Student: The target is a DUF5082 domain-containing protein from Mesobacillus: MELKLAEELERKAKRQKLLMQIQILEGYRRNVRQALERLEDGKTIYRAAHASYTPSWQGETRQAYEQMASELNGAGNRSYTVGNDLMNAISGEIRRLQDKADALR

The starting antibody Fv, numbered sequentially along each chain, is: VH: EVQLVESGGSVVQPGRALRLSCAASGITLGSTKMYWVRQAPGKGLEWLGVIRRNGGNTYYADSVKGRFTISRDNSKNTLYLQMNSLRIEDTAVYYCAKAFYSDGEPIYGMDVWGQGTTVTVSS VL: QSVLTQPRSVSGSPGQSVTISCTGTSSDIGALNEVSWYQQHPGKAPKFMIYDVSKRASGVPDRFSGSKSGNTASLIISGLQAEDEADYYCSSSPDIRPTVFGGGTQLTVL

Backbone model:
Amino acid sequence: MELKLAEELERKAKRQKLLMQIQILEGYRRNVRQALERLEDGKTIYRAAHASYTPSWQGETRQAYEQMASELNGAGNRSYTVGNDLMNAISGEIRRLQDKADALR
Amino acid sequence: EVQLVESGGSVVQPGRALRLSCAASGITLGSTKMYWVRQAPGKGLEWLGVIRRNGGNTYYADSVKGRFTISRDNSKNTLYLQMNSLRIEDTAVYYCAKAFYSDGEPIYGMDVWGQGTTVTVSS
Amino acid sequence: QSVLTQPRSVSGSPGQSVTISCTGTSSDIGALNEVSWYQQHPGKAPKFMIYDVSKRASGVPDRFSGSKSGNTASLIISGLQAEDEADYYCSSSPDIRPTVFGGGTQLTVL
Repeated sequence: MELKLAEELERKAKRQKLLMQIQILEGYRRNVRQALERLEDGKTIYRAAHASYTPSWQGETRQAYEQMASELNGAGNRSYTVGNDLMNAISGEIRRLQDKADALR
Repeated sequence: EVQLVESGGSVVQPGRALRLSCAASGITLGSTKMYWVRQAPGKGLEWLGVIRRNGGNTYYADSVKGRFTISRDNSKNTLYLQMNSLRIEDTAVYYCAKAFYSDGEPIYGMDVWGQGTTVTVSS
Repeated sequence: QSVLTQPRSVSGSPGQSVTISCTGTSSDIGALNEVSWYQQHPGKAPKFMIYDVSKRASGVPDRFSGSKSGNTASLIISGLQAEDEADYYCSSSPDIRPTVFGGGTQLTVL
């Protein structure tokens, strides 16, 4: 009887630890998402500036600017991809921990 | 109070173009993410695209990519949907909606909607 | 069509509770907190009801609540009233660029 109660208390404590880890990861995923939202808005600011100046530039200076603008767009898209991959990895870990927590019910 | 009012819906023939407007009051459109959503008669809601705040990066649903263009005129506080190569299946009520923000951060959701404008594509 | 699956219709009697389900993948619903619900009466624009799975929008009665379990989000309406008769849509943003709506559920109050 004491051993069975101790085993049940240990199972409940282990499950609670998993649920706390899930809550922390949910918060982290939310923070990553907010960071991606801010980065995406920064790309928007850059594109507005690019459209404002590009029609007035000519020649070799224009070509150098376009090359740099293309490189910045590439970096922005890579950051979006890495950020989404991170969010998906966090979601996978949350799912794994949830499965473990459900098994300890 | 934030209000969105769509206009420009009409009856047009297939293959034609039409531009919808969404006039905003109570907010500055350039400071919010804005959406276009449509609803065909008797059907559900379909997301069409988004224009992001500030410089106006746009993203579109595959069903309209290449035919529809979202733009914004900050001086008129007005959002636009340019619809080209209209098809019968584009017949719908068209809504604009704004992103929900809490403490200046976008929270997923569309908290303010216009009442919609009706586009009918028929020959 | 929509990647979020809702029942086409549900019904309930006044004063009872109903649940409207919204099922997707783990990238759509599971670990995500970006789930919202909208109410739409005939001929009207959608109304923002629930955000972040379970938080009520301003002015929404507390008889409306939301939850998720696994890949399913749920809208729960307790104390059902005649004016709750409407179409209900779930929505998710699995990625910061696109948005997805469920197919909608028609709630009938008997």

Tutor: Every structure and change in binding here is predicted rather than measured.

Student: What does VH R52G/N54S/I107D do?

Tutor: Predicted binding is much weaker. VH R52 salt-bridges target E37 and D41, which glycine cannot do, and VH N54 rests on target I45. The variant has no reliable pose, so blaming the lost arginine is only an inference.

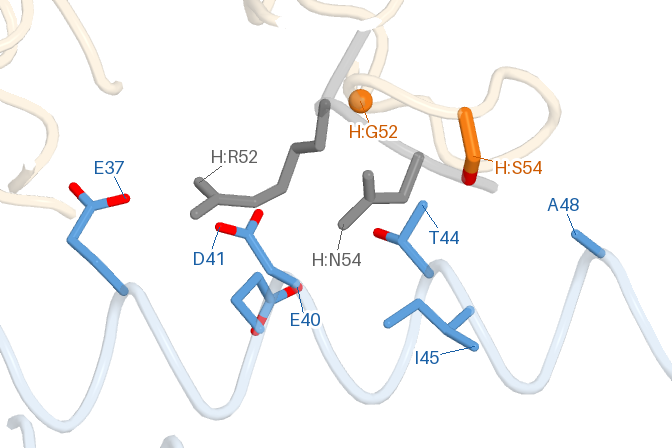
VH R52G/N54S overlaid on the earlier pose near target E37, D41 and I45, with old side chains gray, new ones orange and target residues blue. The close-ups each come from a single predicted structure, whose polar contacts are dashed; the description keeps to bonds found in a majority of the models.

Student: And VH R52K/G55Y with VL E34Q?

Tutor: A large predicted loss, with no dependable pose. Lysine keeps the charge but lacks arginine's broad hydrogen-bonding head, while VL E34Q neutralizes a partner of target R29 and R33. Either could matter, as could the added tyrosine's bulk.

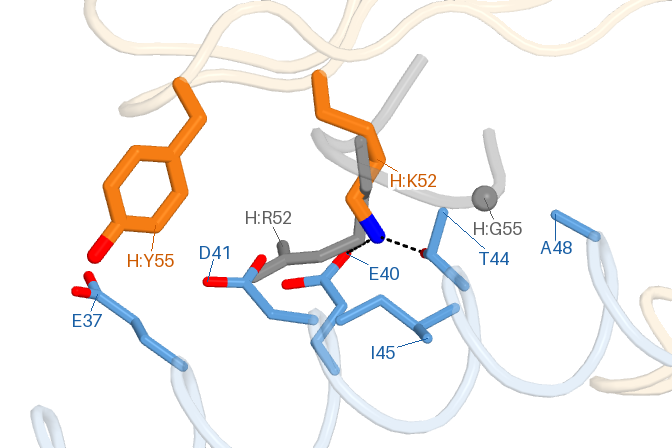
VH R52K/G55Y near target E37, D41, T44 and A48.

Student: What about VH R52T/P106R with VL L32Y?

Tutor: It underperforms in silico. Threonine cannot replace the VH R52 salt bridges, and the proline packed against target E37 also goes. An uncertain pose leaves the cause open.

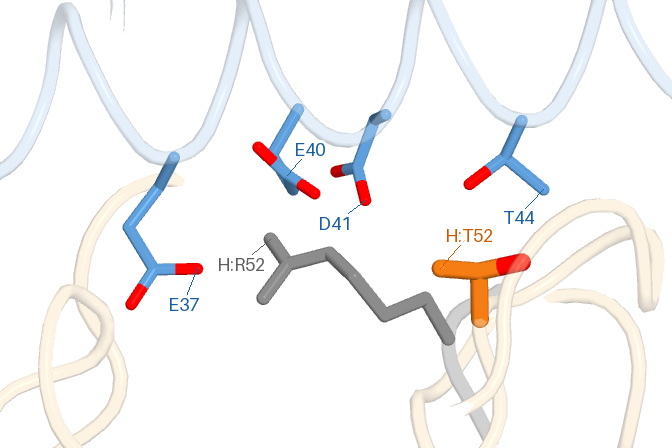
VH R52T overlaid on the earlier pose near target E37, E40 and D41.

Student: How does VH G56P with VL A31L/S93D fare?

Tutor: The predicted effect is strongly negative. In the incumbent, VL A31 sits against target S91 and I94, and VL S93 hydrogen-bonds to target R33. Leucine may crowd its site and proline may distort CDR-H2, but no trustworthy pose emerges.

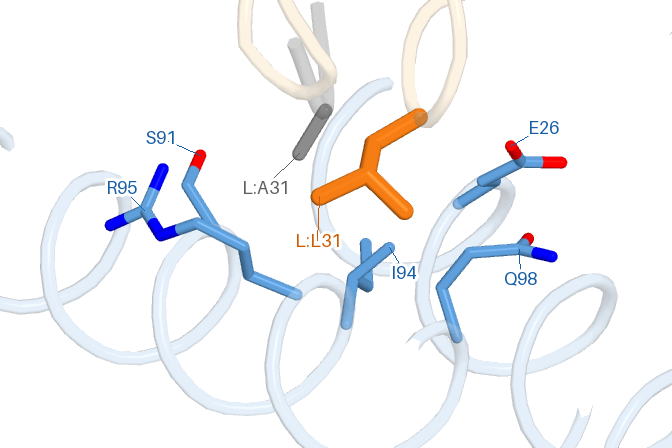
VL A31L near target S91, I94 and R95.

Student: What happens with VL G30S/N33Y/I96V?

Tutor: Predicted binding is stronger, making this the incumbent. VL S30 adds hydrogen bonds to target R29, N88 and S91, while VL Y33 packs against R29 and S91. VL V96 keeps isoleucine's neighbors, including target L36 and Y80. The new CDR-L1 contacts plausibly outweigh a lost salt bridge between VL E34 and target R29.

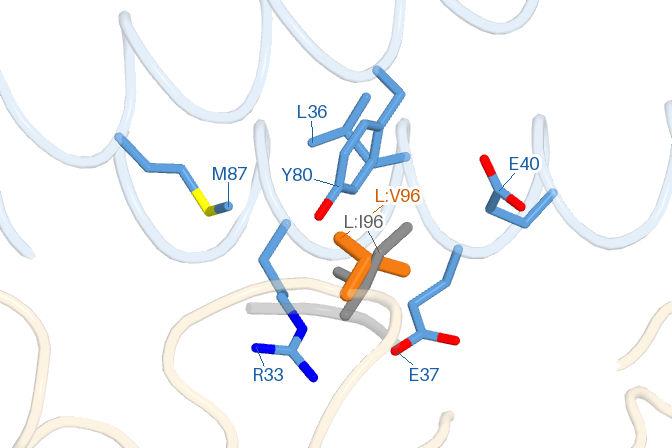
VL I96V among target R33, L36, E37, E40 and Y80.

Student: And VH Y59G with VL S30N/Y33L?

Tutor: It underperforms heavily in silico, without a reliable pose. Glycine removes the VH Y59 hydrogen bond to target E40, and both new CDR-L1 contact residues are replaced. Their contributions cannot be separated.

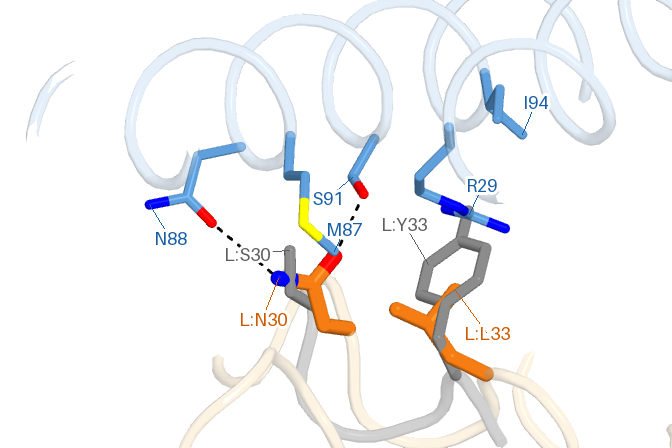
VL S30N/Y33L near target R29, N88 and S91.

Student: What of VL S30V/Y33W/K55N?

Tutor: A predicted loss. VL V30 still touches target S91 but lacks serine's hydrogen-bonding hydroxyl. VL W33 packs against target E26 and R29, and VL N55 removes a positive charge near target R30, yet these apparently fail to compensate.

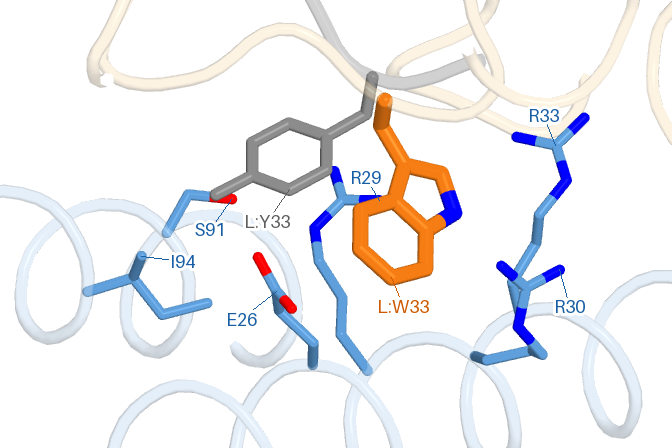
VL Y33W near target E26, R29 and S91.

Student: Suppose we make VL Y33G/D52S/R97G?

Tutor: Predicted binding is far weaker, and the pose is unresolved. The changes remove the ring against target R29, the salt bridge to target R30, and the arginine engaging target E40, N77 and Y80. Those combined losses probably explain it.

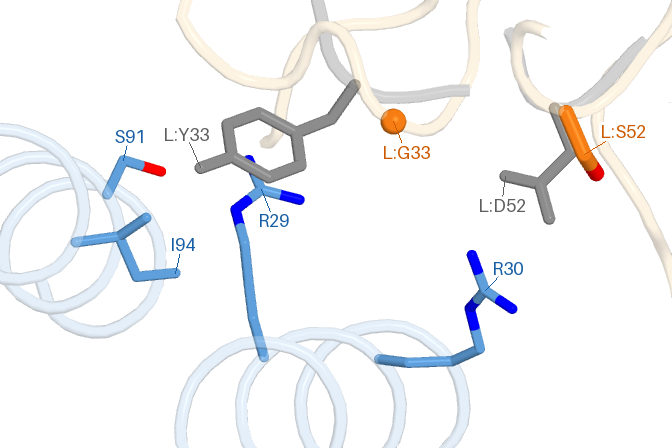
VL Y33G/D52S overlaid on the earlier pose near target R29, R30 and S91.

Student: What about VH G56T with VL I29P/P98V?

Tutor: It outperforms in silico and becomes the incumbent. VL P29 keeps packing against target S91 and G92, though no longer R95, and may stiffen the loop. The other new side chains contribute little contact. Hydrogen bonds appear from the VL S26 backbone to target R95 and from VH N57 to target E40, so the benefit may be indirect.

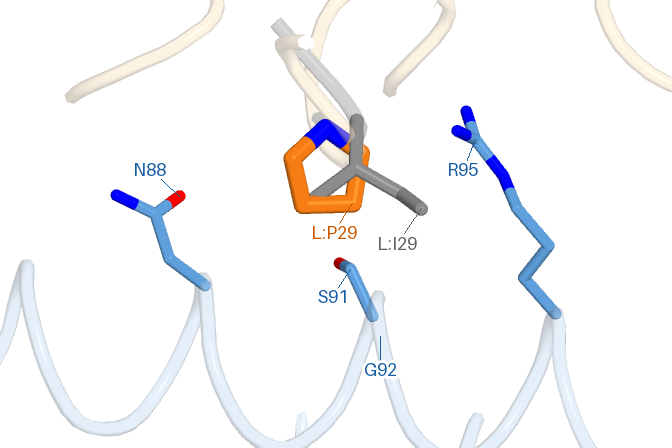
VL I29P near target S91, G92 and R95.

Student: And VH N57L/Y59D with VL S26D?

Tutor: The predicted loss is large. Leucine gives up the VH N57 hydrogen bonds to target E40, T44 and R47. VH D59 loses contact with target E40, which may repel it, and VL D26 only grazes target R95. VH R52 also releases target E37, suggesting wider disruption.

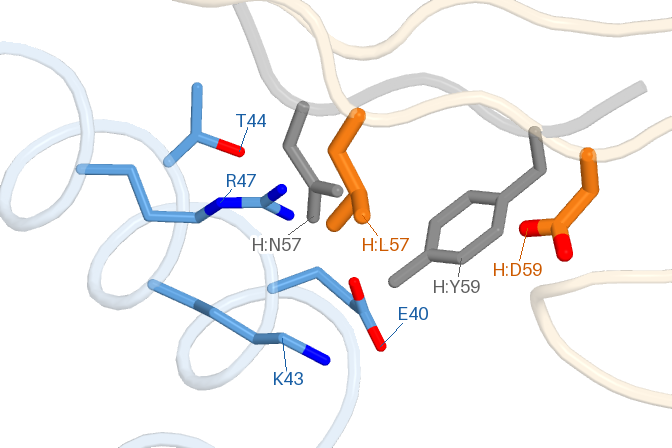
VH N57L/Y59D near target E40, K43, T44 and R47.

Student: How about VL Y33V/P94R/D95R?

Tutor: The predicted effect is negative. VL V33 still meets target R29, but VL R95 loses aspartate's hydrogen bond to target Y80 and its packing against Y80 and N84. Both arginines make only glancing contact, and their charge may suit nearby target R33 poorly.

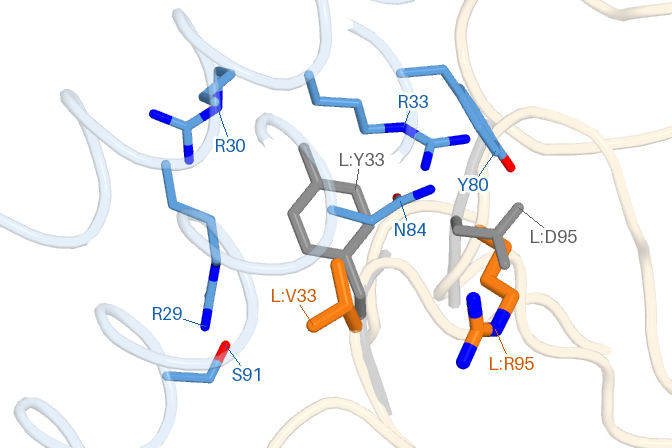
VL Y33V/D95R near target R29, R33, Y80 and N84.

Student: What does VH R52K/N57F with VL V96T give?

Tutor: Much weaker predicted binding. VH K52 bridges target E37 and E40 but loses D41, and VH F57 trades hydrogen bonds for packing. VL T96 hydrogen-bonds to target N84 but retains only L36 among valine's packing partners, suggesting that this spot prefers a nonpolar side chain.

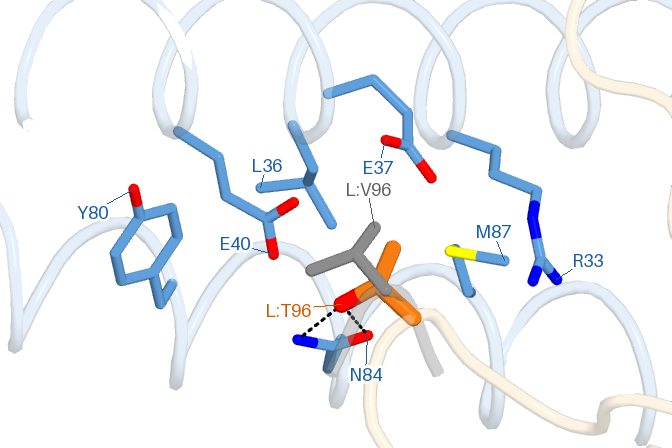
VL V96T near target L36, Y80 and N84.

Student: And VH N54G/N57D/Y59H?

Tutor: A predicted gain, and the new incumbent. VH D57 forms salt bridges with target K43 and R47 while keeping its hold on T44, which VH R52 and T56 now also contact. VH G54 remains peripheral, and VH H59 loses tyrosine's hydrogen bond to target E40. Charge pairing is the likeliest reason, though it is not isolated.

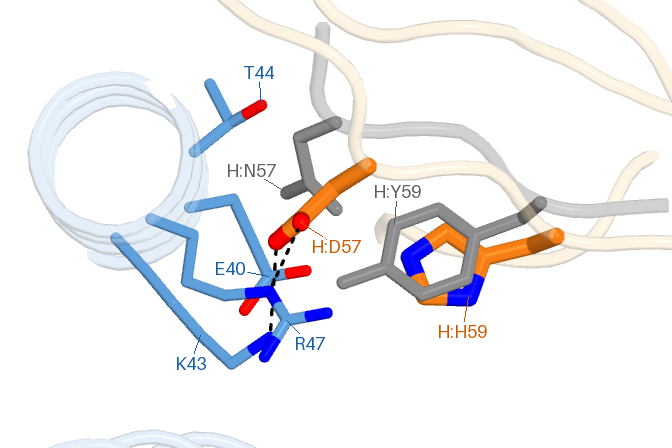
VH N57D/Y59H near target E40, K43, T44 and R47.

Student: What about VH D57R with VL Y33F/D52L?

Tutor: The predicted effect is sharply negative. VH R57 pairs with target E40 but faces the like charges of K43 and R47. VL F33 lacks the hydroxyl that now bonds to target E26, and VL L52 loses the salt bridge to target R30. All could contribute.

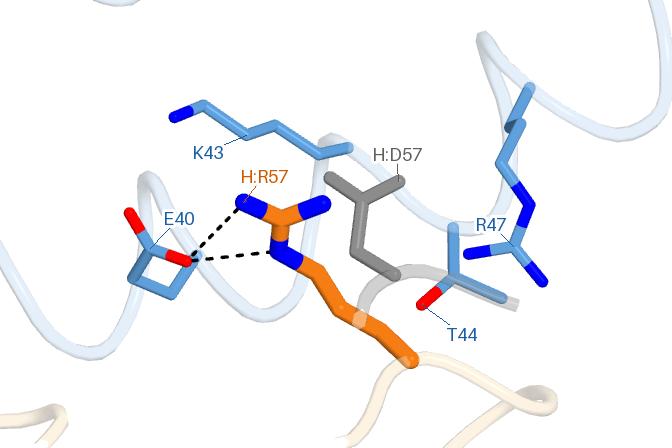
VH D57R near target E40, K43 and R47.

Student: And VH R52I/R53Y with VL S93E?

Tutor: It underperforms by a wide margin in silico. Both arginines pairing with target D41 disappear, as does the serine bonded to target R33. Leaving that acidic patch unpartnered probably hurts, but no reliable pose confirms it.

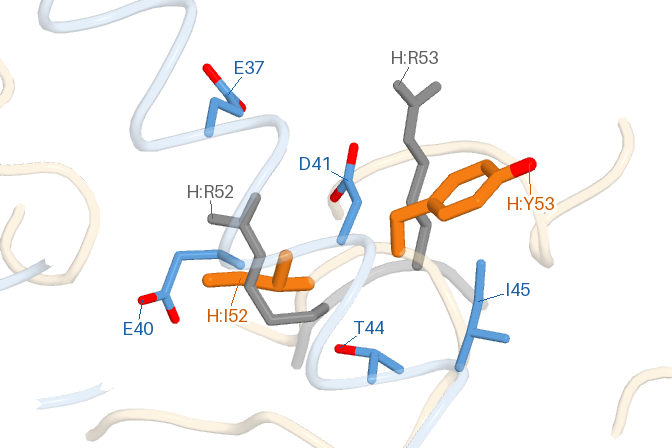
VH R52I/R53Y near target E37, E40 and D41.

Student: What happens with VH H59Y/P106I and VL D95N?

Tutor: Predicted binding is essentially unchanged, so the incumbent stays. VH Y59 regains its hydrogen bond to target E40, and VH I106 packs against target E37 as proline does. VL N95 keeps the bond to target Y80 and adds a backbone bond to target R33, while VL S93 loses its side-chain bond there. These shifts may cancel.

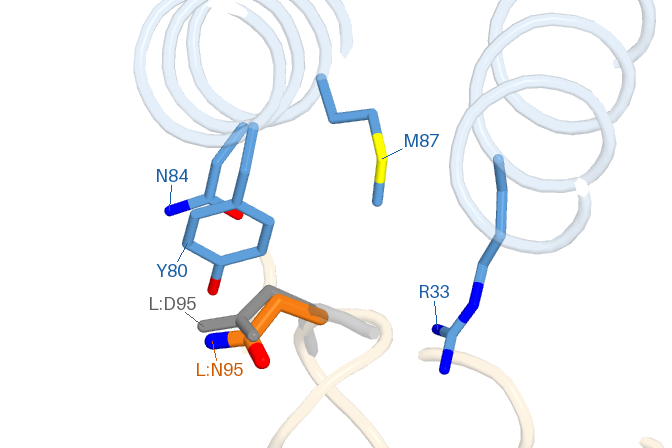
VL D95N near target R33, Y80 and N84.

Student: Which design is best overall?

Tutor: The one carrying VH N54G/G56T/N57D/Y59H and VL I29P/G30S/N33Y/I96V/P98V. Its predicted binding is much stronger than the starting design's, with moderate confidence in the interface.

Its sequence is: VH: EVQLVESGGSVVQPGRALRLSCAASGITLGSTKMYWVRQAPGKGLEWLGVIRRGGTDTHYADSVKGRFTISRDNSKNTLYLQMNSLRIEDTAVYYCAKAFYSDGEPIYGMDVWGQGTTVTVSS VL: QSVLTQPRSVSGSPGQSVTISCTGTSSDPSALYEVSWYQQHPGKAPKFMIYDVSKRASGVPDRFSGSKSGNTASLIISGLQAEDEADYYCSSSPDVRVTVFGGGTQLTVL

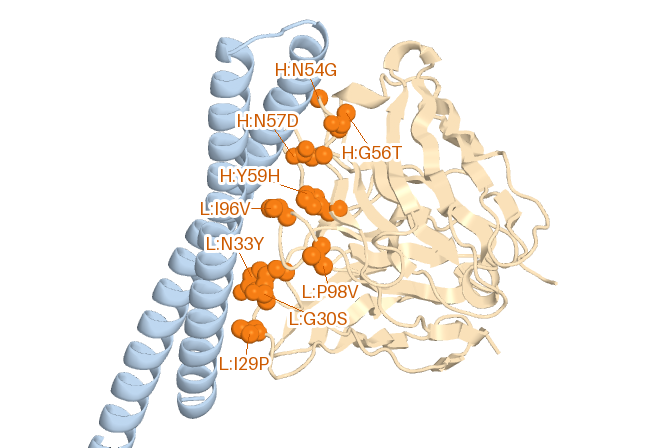
The final complex, with the target pale blue, the binder pale orange and side chains differing from the start as orange spheres.

Student: What does this target want from a binder?

Tutor: The predictions favor matched charges along its helices: arginines at VH 52 and 53 for the acidic E37 and D41 patch, aspartate at VH 57 for target K43 and R47, aspartate at VL 52 for target R30, and arginine at VL 97 for target E40. They also favor a small hydroxyl at VL 30, tyrosine at VL 33 against target E26 and R29, and a compact nonpolar residue at VL 96 against target L36 and Y80. VH 59, VH 106 and VL 95 appear to allow some variation.

They disfavor replacing VH R52, even with lysine, putting hydrophobic or positive side chains at VH 57, and stripping the hydrogen bonds from CDR-L1. Because the changes come in groups, each single-position preference remains an inference.